# Mutating a minibinder against Phi 11 orf33

The target is Phi 11 orf33, from Staphylococcus aureus.

Target sequence: MNKDQKDEYERKQLEKELEQLRSEKQLNEMRSEARKMLSEAEVDSSDEVVNLVVTDTAEQTKLNVEAFSNAVKKAVNEAVKVNARQSPLTGGDSFNHSTKNKPQNLAEIARQKRLLKINGGI

Starting binder sequence: SDPDELAELLVEVRELMVERGVSNVEAIEVLADMYGGMVQEVEGGMDEDDAREDLISDLEEMKEELEALA

Structure prediction before any mutation:
Amino acid sequence: MNKDQKDEYERKQLEKELEQLRSEKQLNEMRSEARKMLSEAEVDSSDEVVNLVVTDTAEQTKLNVEAFSNAVKKAVNEAVKVNARQSPLTGGDSFNHSTKNKPQNLAEIARQKRLLKINGGI
Amino acid sequence: SDPDELAELLVEVRELMVERGVSNVEAIEVLADMYGGMVQEVEGGMDEDDAREDLISDLEEMKEELEALA
């Protein structure tokens, strides 16, 4: 267990290190591409969003970016409609209260939608 | 604030949804709705740390529910 075993160990360590660098490079390239696509769609391209949409494949990452962009634009458009409907004509707090609870309402809706799909649709 | 905590939780919940049979696209749509709601609350004057904590709490609840659906 001499020079040949030491050489094999060192080669395995180098191969491991090279694989890690390749993976990191691939991930960073995917992040860069996702950031470009998000920025071109004029939506949030923060690291949080980039990490959310990035996957192992460019095809799925592109689909995720498109899905994120569409959903954010839809959510913004719906918020604008709610504010317009909360004009003085209605006068109540119900729409404002609904807006303040919006993160909890979205989370509850998402939970019910996902649970219905898992439980009901199998 | 700590963007790494929210970023990690978003990815964890996405992966759990996919593991439970939700498509990546549908998972992203749900999470984008939640994230977009947080952004709108902050633009409407809600404190950023409060809005971020609310989203983290909602995501943690979803994570627990998804884990329970084994």

All structures and changes in binding described here are computed predictions, not measurements.

## 1. Candidate at positions 22 and 41

Mutating the binder's valine 22 to glutamine and glutamate 41 to threonine leaves the ranking about level, so the starting design remains the running best. In its loop, Gln22 reaches target Leu106, while Thr41 gives up a faint touch on target Thr99. The binder shifts, forming salt bridges to target Lys113 and Lys117 but breaking the one from its Glu65 to target Arg111. These changes may offset each other.

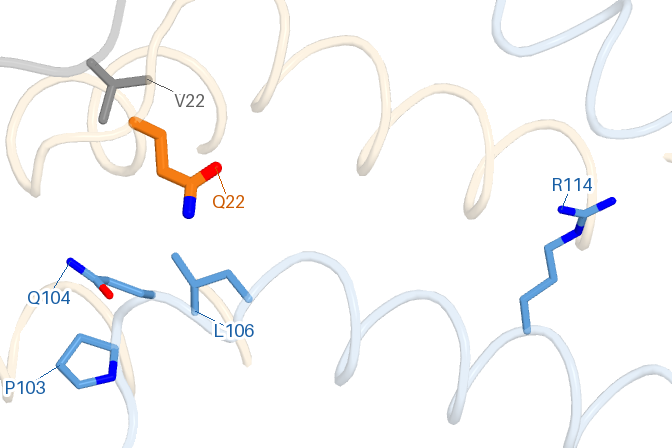
Valine 22 (gray, old) to glutamine (orange, new), with target Pro103, Gln104, Leu106 and Arg114 in blue. Each close-up shows one of several predicted models, with close polar atoms joined by dashes; the text goes by what most predictions agree on, which may be fewer bonds.

## 2. Candidate at positions 7 and 20

Alanine 7 to histidine with arginine 20 to tryptophan is disfavored by the calculation. Both sit in the first helix. His7 adds target Asn51 to alanine's contact with Glu48, and Trp20 newly rests on target Ala110 and Arg114. However, the binder moves and its Glu65 salt bridge opens, suggesting that the rings fit only at a cost elsewhere.

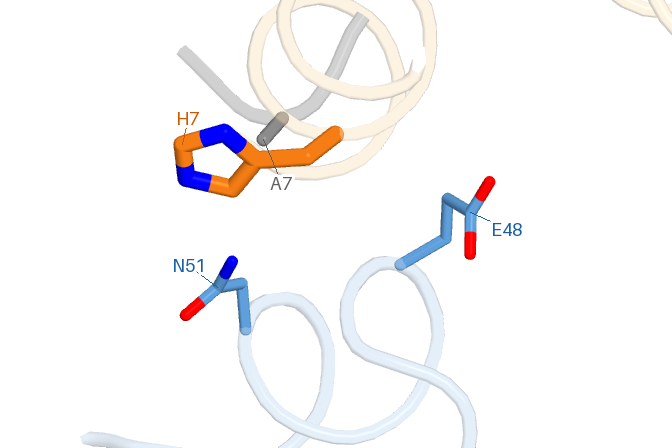
Alanine 7 to histidine, with target Glu48 and Asn51.

## 3. Candidate at positions 26, 34 and 52

Together, glutamate 26 to valine, methionine 34 to glutamine and arginine 52 to glutamine rank worse. The model cannot place this binder reliably, so only the old contacts offer clues. Glu26 paired with target Lys117, Arg52 paired with target Glu48, and Met34 lay against target Leu106 and Ala107. Removing those charges or making a nonpolar contact polar could each do harm.

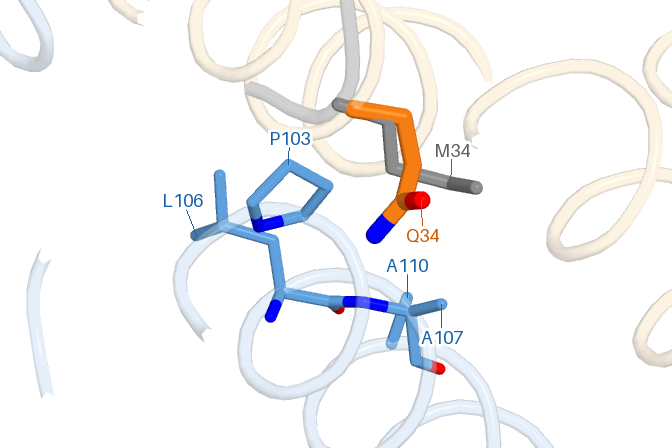
Methionine 34 to glutamine, overlaid on the earlier pose, with target Pro103, Leu106, Ala107 and Ala110.

## 4. Candidate at positions 3, 24 and 41

The calculation is largely indifferent to proline 3 to glutamate, asparagine 24 to proline and glutamate 41 to methionine. Position 3 still only grazes target Glu48, Pro24 loosens the contact with target Gln60, and Met41 finds target Lys117. In the shifted pose, binder Asp58 gains a salt bridge while Arg52 and Glu65 lose theirs. The running best is unchanged.

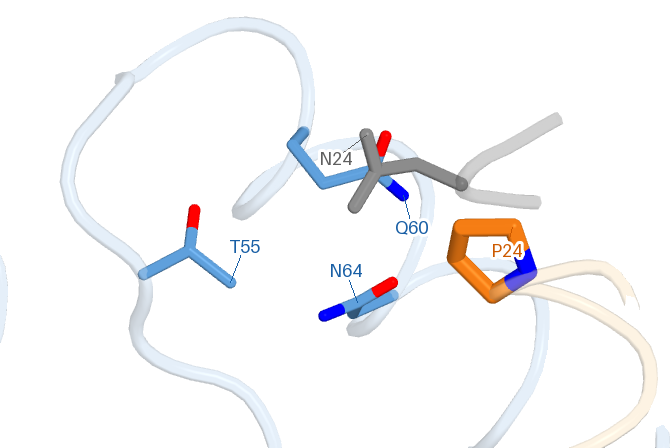
Asparagine 24 to proline, with target Thr55, Gln60 and Asn64.

## 5. Candidate at positions 26 and 52

Glutamate 26 to methionine plus arginine 52 to isoleucine is predicted to destabilize the complex severely. No trustworthy pose emerges. Neither hydrophobic replacement can pair with the charges on target Lys117 and Glu48. Candidate 3 removed the same salt bridges, so at least one probably helps orient the binder, though neither is tested alone.

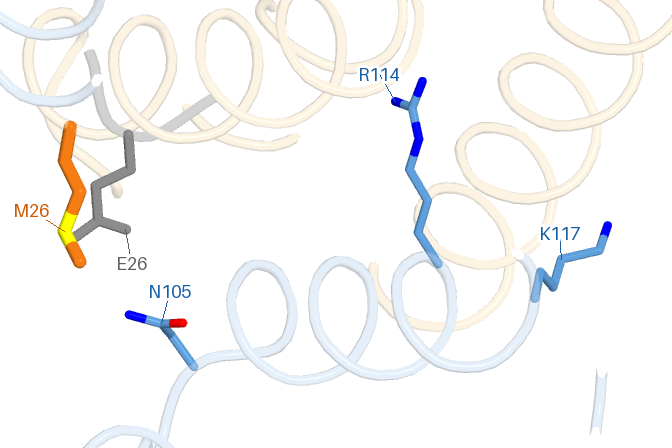
Glutamate 26 to methionine, with target Asn105, Arg114 and Lys117.

## 6. Candidate at positions 25 and 35

With valine 25 to isoleucine and tyrosine 35 to phenylalanine, both in the second helix, the binder ranks worse. Ile25 settles more firmly against target Leu63, Asn64 and Ala67. Phe35 stays on target Asp44 and Val49 and reaches Phe68, but lacks the hydroxyl that hydrogen-bonded to Asp44 and Glu48. Extra packing may be poor compensation for leaving those acids without their donor.

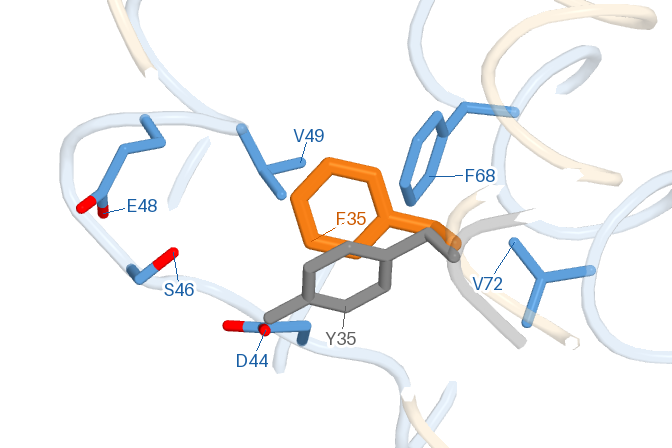
Tyrosine 35 to phenylalanine, with target Asp44, Ser46, Glu48, Val49, Phe68 and Val72.

## 7. Candidate at positions 7 and 36

Alanine 7 to serine with glycine 36 to alanine is favored by the calculation and becomes the running best. Ser7 keeps the contact with target Glu48 and adds a hydrogen bond to Asn51. Ala36 brushes target Val72 and Ala75, and alanine generally suits a helix better than glycine. Elsewhere, binder Val22 meets target Ala110 and binder Gln40 bonds to the backbone of target Ala75, although the Glu65 salt bridge goes. Either mutation could be responsible, and both are carried forward.

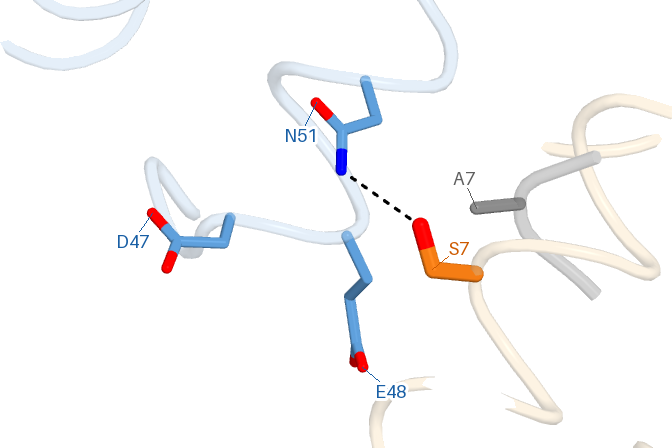
Alanine 7 to serine, with target Asp47, Glu48 and Asn51.

## 8. Candidate at positions 35 and 65

The complex is predicted to be destabilized by tyrosine 35 to glutamate and glutamate 65 to threonine. Glu35 still touches target Val49, but puts a negative charge beside target Asp44, where tyrosine donated a hydrogen bond. Thr65 loses only light contacts with target Pro103 and Ala107. Repulsion and the missing hydroxyl are the likelier causes, consistent with the phenylalanine result.

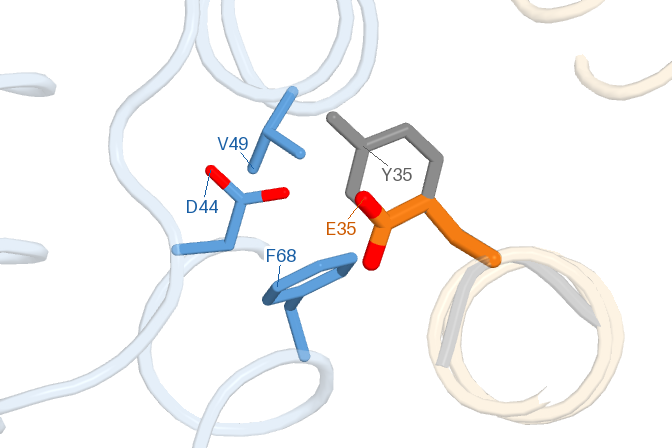
Tyrosine 35 to glutamate, with the old binder overlaid on the new pose beside target Asp44, Val49 and Phe68.

## 9. Candidate at positions 7 and 58

Serine 7 to glycine and aspartate 58 to glutamate produce no clear predicted change, and neither is kept. Gly7 forfeits the hydrogen bond to target Asn51. In the third helix, position 58 trades glancing contacts with target Lys100 and Asn101 for similar ones with Gln104 and Ala107. The serine's bond therefore seems dispensable, at least in this combination.

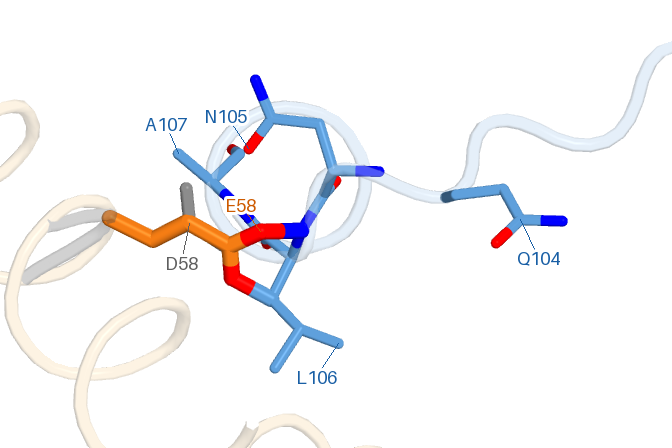
Aspartate 58 to glutamate, with the old binder overlaid on the new pose beside target Gln104, Asn105, Leu106 and Ala107.

## 10. Candidate at positions 21, 55 and 58

The calculation strongly disfavors glycine 21 to glutamate, leucine 55 to glutamine and aspartate 58 to tryptophan. Trp58 lies against target Ala110 and Lys113, but the binder shifts and its Tyr35 loses the bond to target Asp44. Glu21 and Gln55 make no lasting target contact. The damage could be internal, since glycine allows unusual loop geometry and leucine may support the helical core.

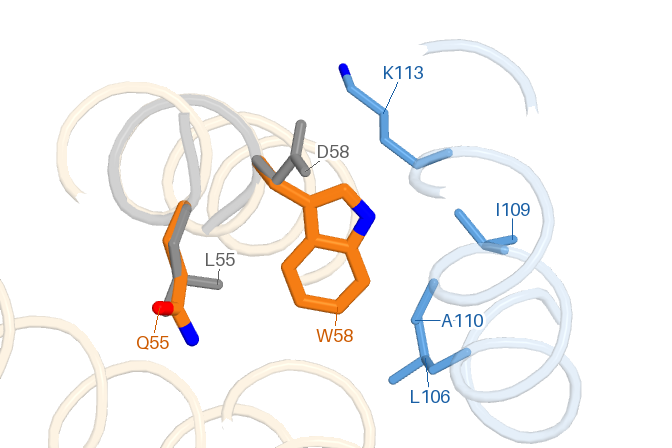
Aspartate 58 to tryptophan and leucine 55 to glutamine, with the old binder overlaid on the new pose beside target Leu106, Ile109, Ala110 and Lys113.

## 11. Candidate at positions 32, 33 and 38

Alanine 32 to leucine, aspartate 33 to histidine and methionine 38 to histidine rank far worse, and the binder's placement becomes uncertain. Ala32 sat against target Phe68, Asp33 skimmed target Ala75, and Met38 had no regular target partner. Leucine may be too large for the space beside Phe68, though the histidines cannot be ruled out.

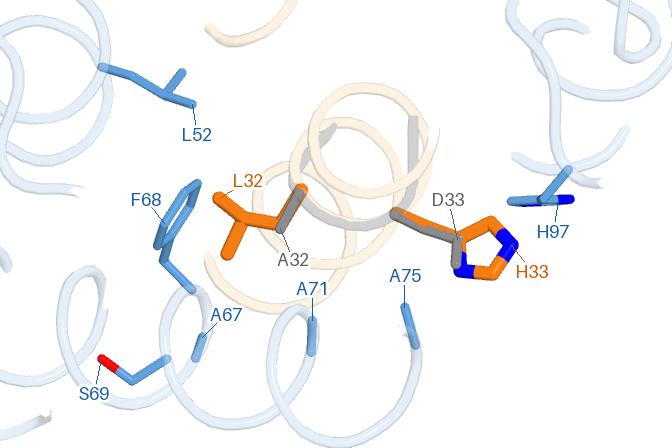
Alanine 32 to leucine and aspartate 33 to histidine, overlaid on the earlier pose, with target residues including Leu52, Phe68, Ala71 and Ala75.

## 12. Candidate at positions 54 and 58

Aspartate 54 to histidine with aspartate 58 to serine ranks alongside the running best without replacing it. His54 picks up target Pro103, and Ser58 lightly touches target Ala107 and Glu108. Meanwhile, binder Met62 leaves target Pro103 and Leu106. Contacts seem to be exchanged without net benefit, and neither acid appears essential.

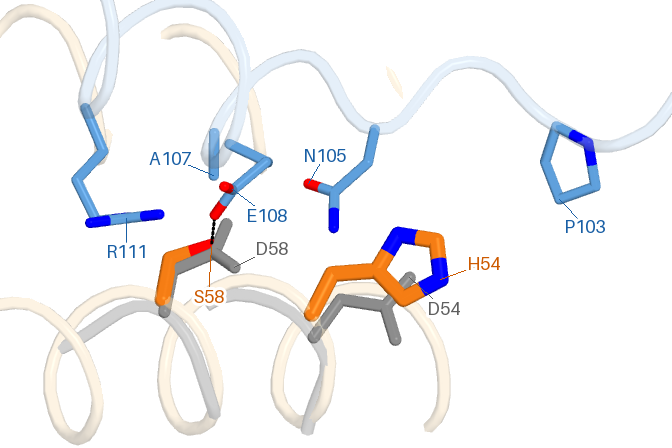
Aspartate 58 to serine and aspartate 54 to histidine, with the old binder overlaid on the new pose beside target Pro103, Asn105, Ala107, Glu108 and Arg111.

## 13. Candidate at positions 20 and 69

Predicted stability hardly moves with arginine 20 to glutamate and leucine 69 to methionine, so both are dropped. Glu20 removes a positive charge near target Arg114 but forms no salt bridge in return. Met69 loses leucine's packing against target Arg111. Relief from repulsion may balance the lost contact, or both may matter little.

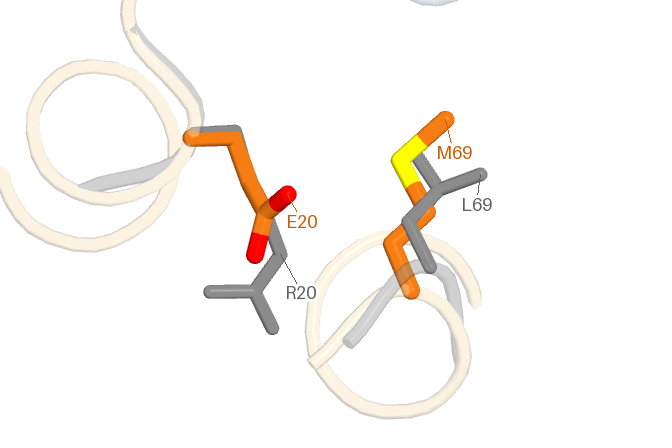
Leucine 69 to methionine and arginine 20 to glutamate, with the old binder overlaid on the new pose and no target residue near enough to draw.

## 14. Candidate at positions 28 and 34

Isoleucine 28 to phenylalanine with methionine 34 to leucine is predicted to destabilize the complex. Phe28 meets the same target residues as isoleucine: Leu52, Val53, Asn64, Ala67 and Phe68. Leu34 gains target Ala110 and Lys113, where methionine had no persistent contact in the running best. Yet binder Val11 leaves target Asn51, and binder Arg14 loses its bond to the backbone of target Val54. The larger ring may push the first helix out of place.

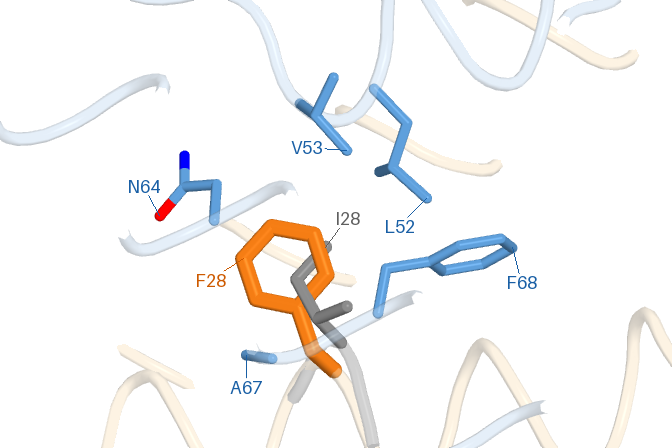
Isoleucine 28 to phenylalanine, with target Leu52, Val53, Asn64, Ala67 and Phe68.

## 15. Candidate at positions 41, 54 and 58

Glutamate 41 to arginine, aspartate 54 to histidine and aspartate 58 to serine are neither favored nor disfavored, and the running best stands. None of the new side chains holds a target contact. Only Arg41 distinguishes this from candidate 12, so reversing that charge appears immaterial, as expected for a residue with no steady partner.

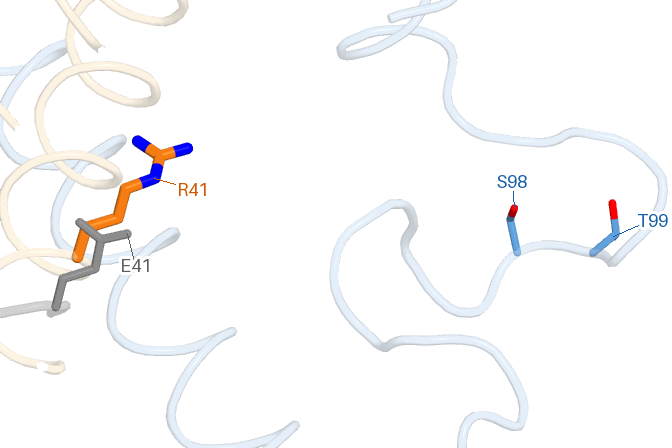
Glutamate 41 to arginine, with target Ser98 and Thr99.

## 16. Candidate at positions 28 and 52

A worse ranking follows isoleucine 28 to threonine and arginine 52 to methionine. The smaller, polar Thr28 no longer reaches target Leu52 or Val53. Met52 cannot form the salt bridge to target Glu48, and binder Tyr35 also lets go of that acid. Both an underfilled hydrophobic patch and the lost polar contacts could contribute.

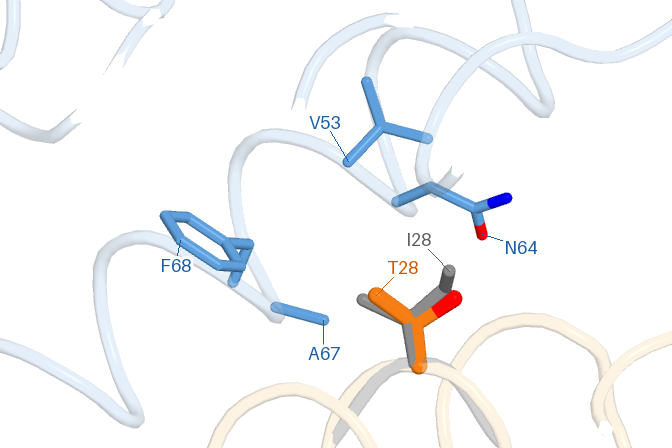
Isoleucine 28 to threonine, with the old binder overlaid on the new pose beside target Val53, Asn64, Ala67 and Phe68.

## 17. Candidate at positions 24, 33 and 40

Asparagine 24 to methionine, aspartate 33 to glutamate and glutamine 40 to isoleucine are predicted to stabilize the complex, giving a new running best. All lie in the second helix. Met24 extends its packing from target Gln60 to Asn64. The longer Glu33 forms a salt bridge with target Lys113, where aspartate merely grazed Ala75. Ile40 trades a hydrogen bond to the backbone of target Ala75 for nonpolar contact with Val76, while keeping Ala79.

As the pose adjusts, binder Tyr35 bonds to target Ser46 and binder Glu61 pairs with target Arg111, though some packing is lost. Each mutation has a plausible benefit, but their shares cannot be separated.

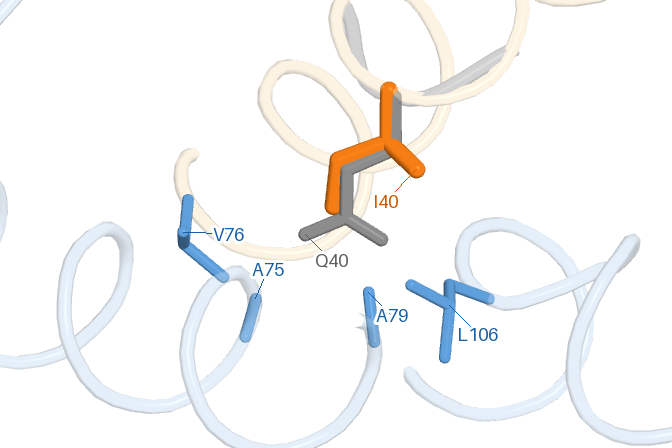
Glutamine 40 to isoleucine, with the old binder overlaid on the new pose beside target Ala75, Val76, Ala79 and Leu106.

## What the predictions favor

The best design overall is candidate 17, which carries Ser7, Met24, Glu33, Ala36 and Ile40. It ranks far better than the start, and its interface is predicted with confidence.

Final binder sequence: SDPDELSELLVEVRELMVERGVSMVEAIEVLAEMYAGMVIEVEGGMDEDDAREDLISDLEEMKEELEALA

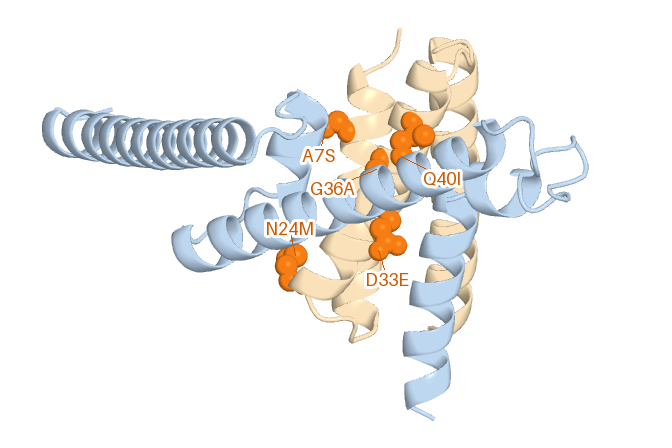
The final complex, with the target pale blue, the binder pale orange and side chains that differ from the start as orange spheres.

The binder's second helix carries much of the modelled interface. The predictions favor a mid-sized aliphatic Ile28 and a small Ala32 against target Phe68, with binder Leu31 on target Leu52. Nonpolar Met24 suits target Gln60 and Asn64, while Ala36 and Ile40 cover target Val72, Val76 and Ala79.

Around the target's acidic Asp44 and Glu48, the favored designs keep the ring and hydroxyl of binder Tyr35 and the positive charge of Arg52. Nearby, binder Arg14 bonds to the target backbone, and a small residue fits position 7. The target's basic stretch, Arg111, Lys113, Arg114 and Lys117, is met by binder glutamates 26, 33, 61 and 65. Position 41 tolerates varied chemistry, and position 58 accepts glutamate or serine.

The predictions argue against removing the charges at binder positions 26 and 52 together, replacing Tyr35 with an acid or a hydroxyl-free ring, making position 28 aromatic or polar, and adding bulk at 7, 32 or 58. Because these mutations came in combinations, each warning is an inference.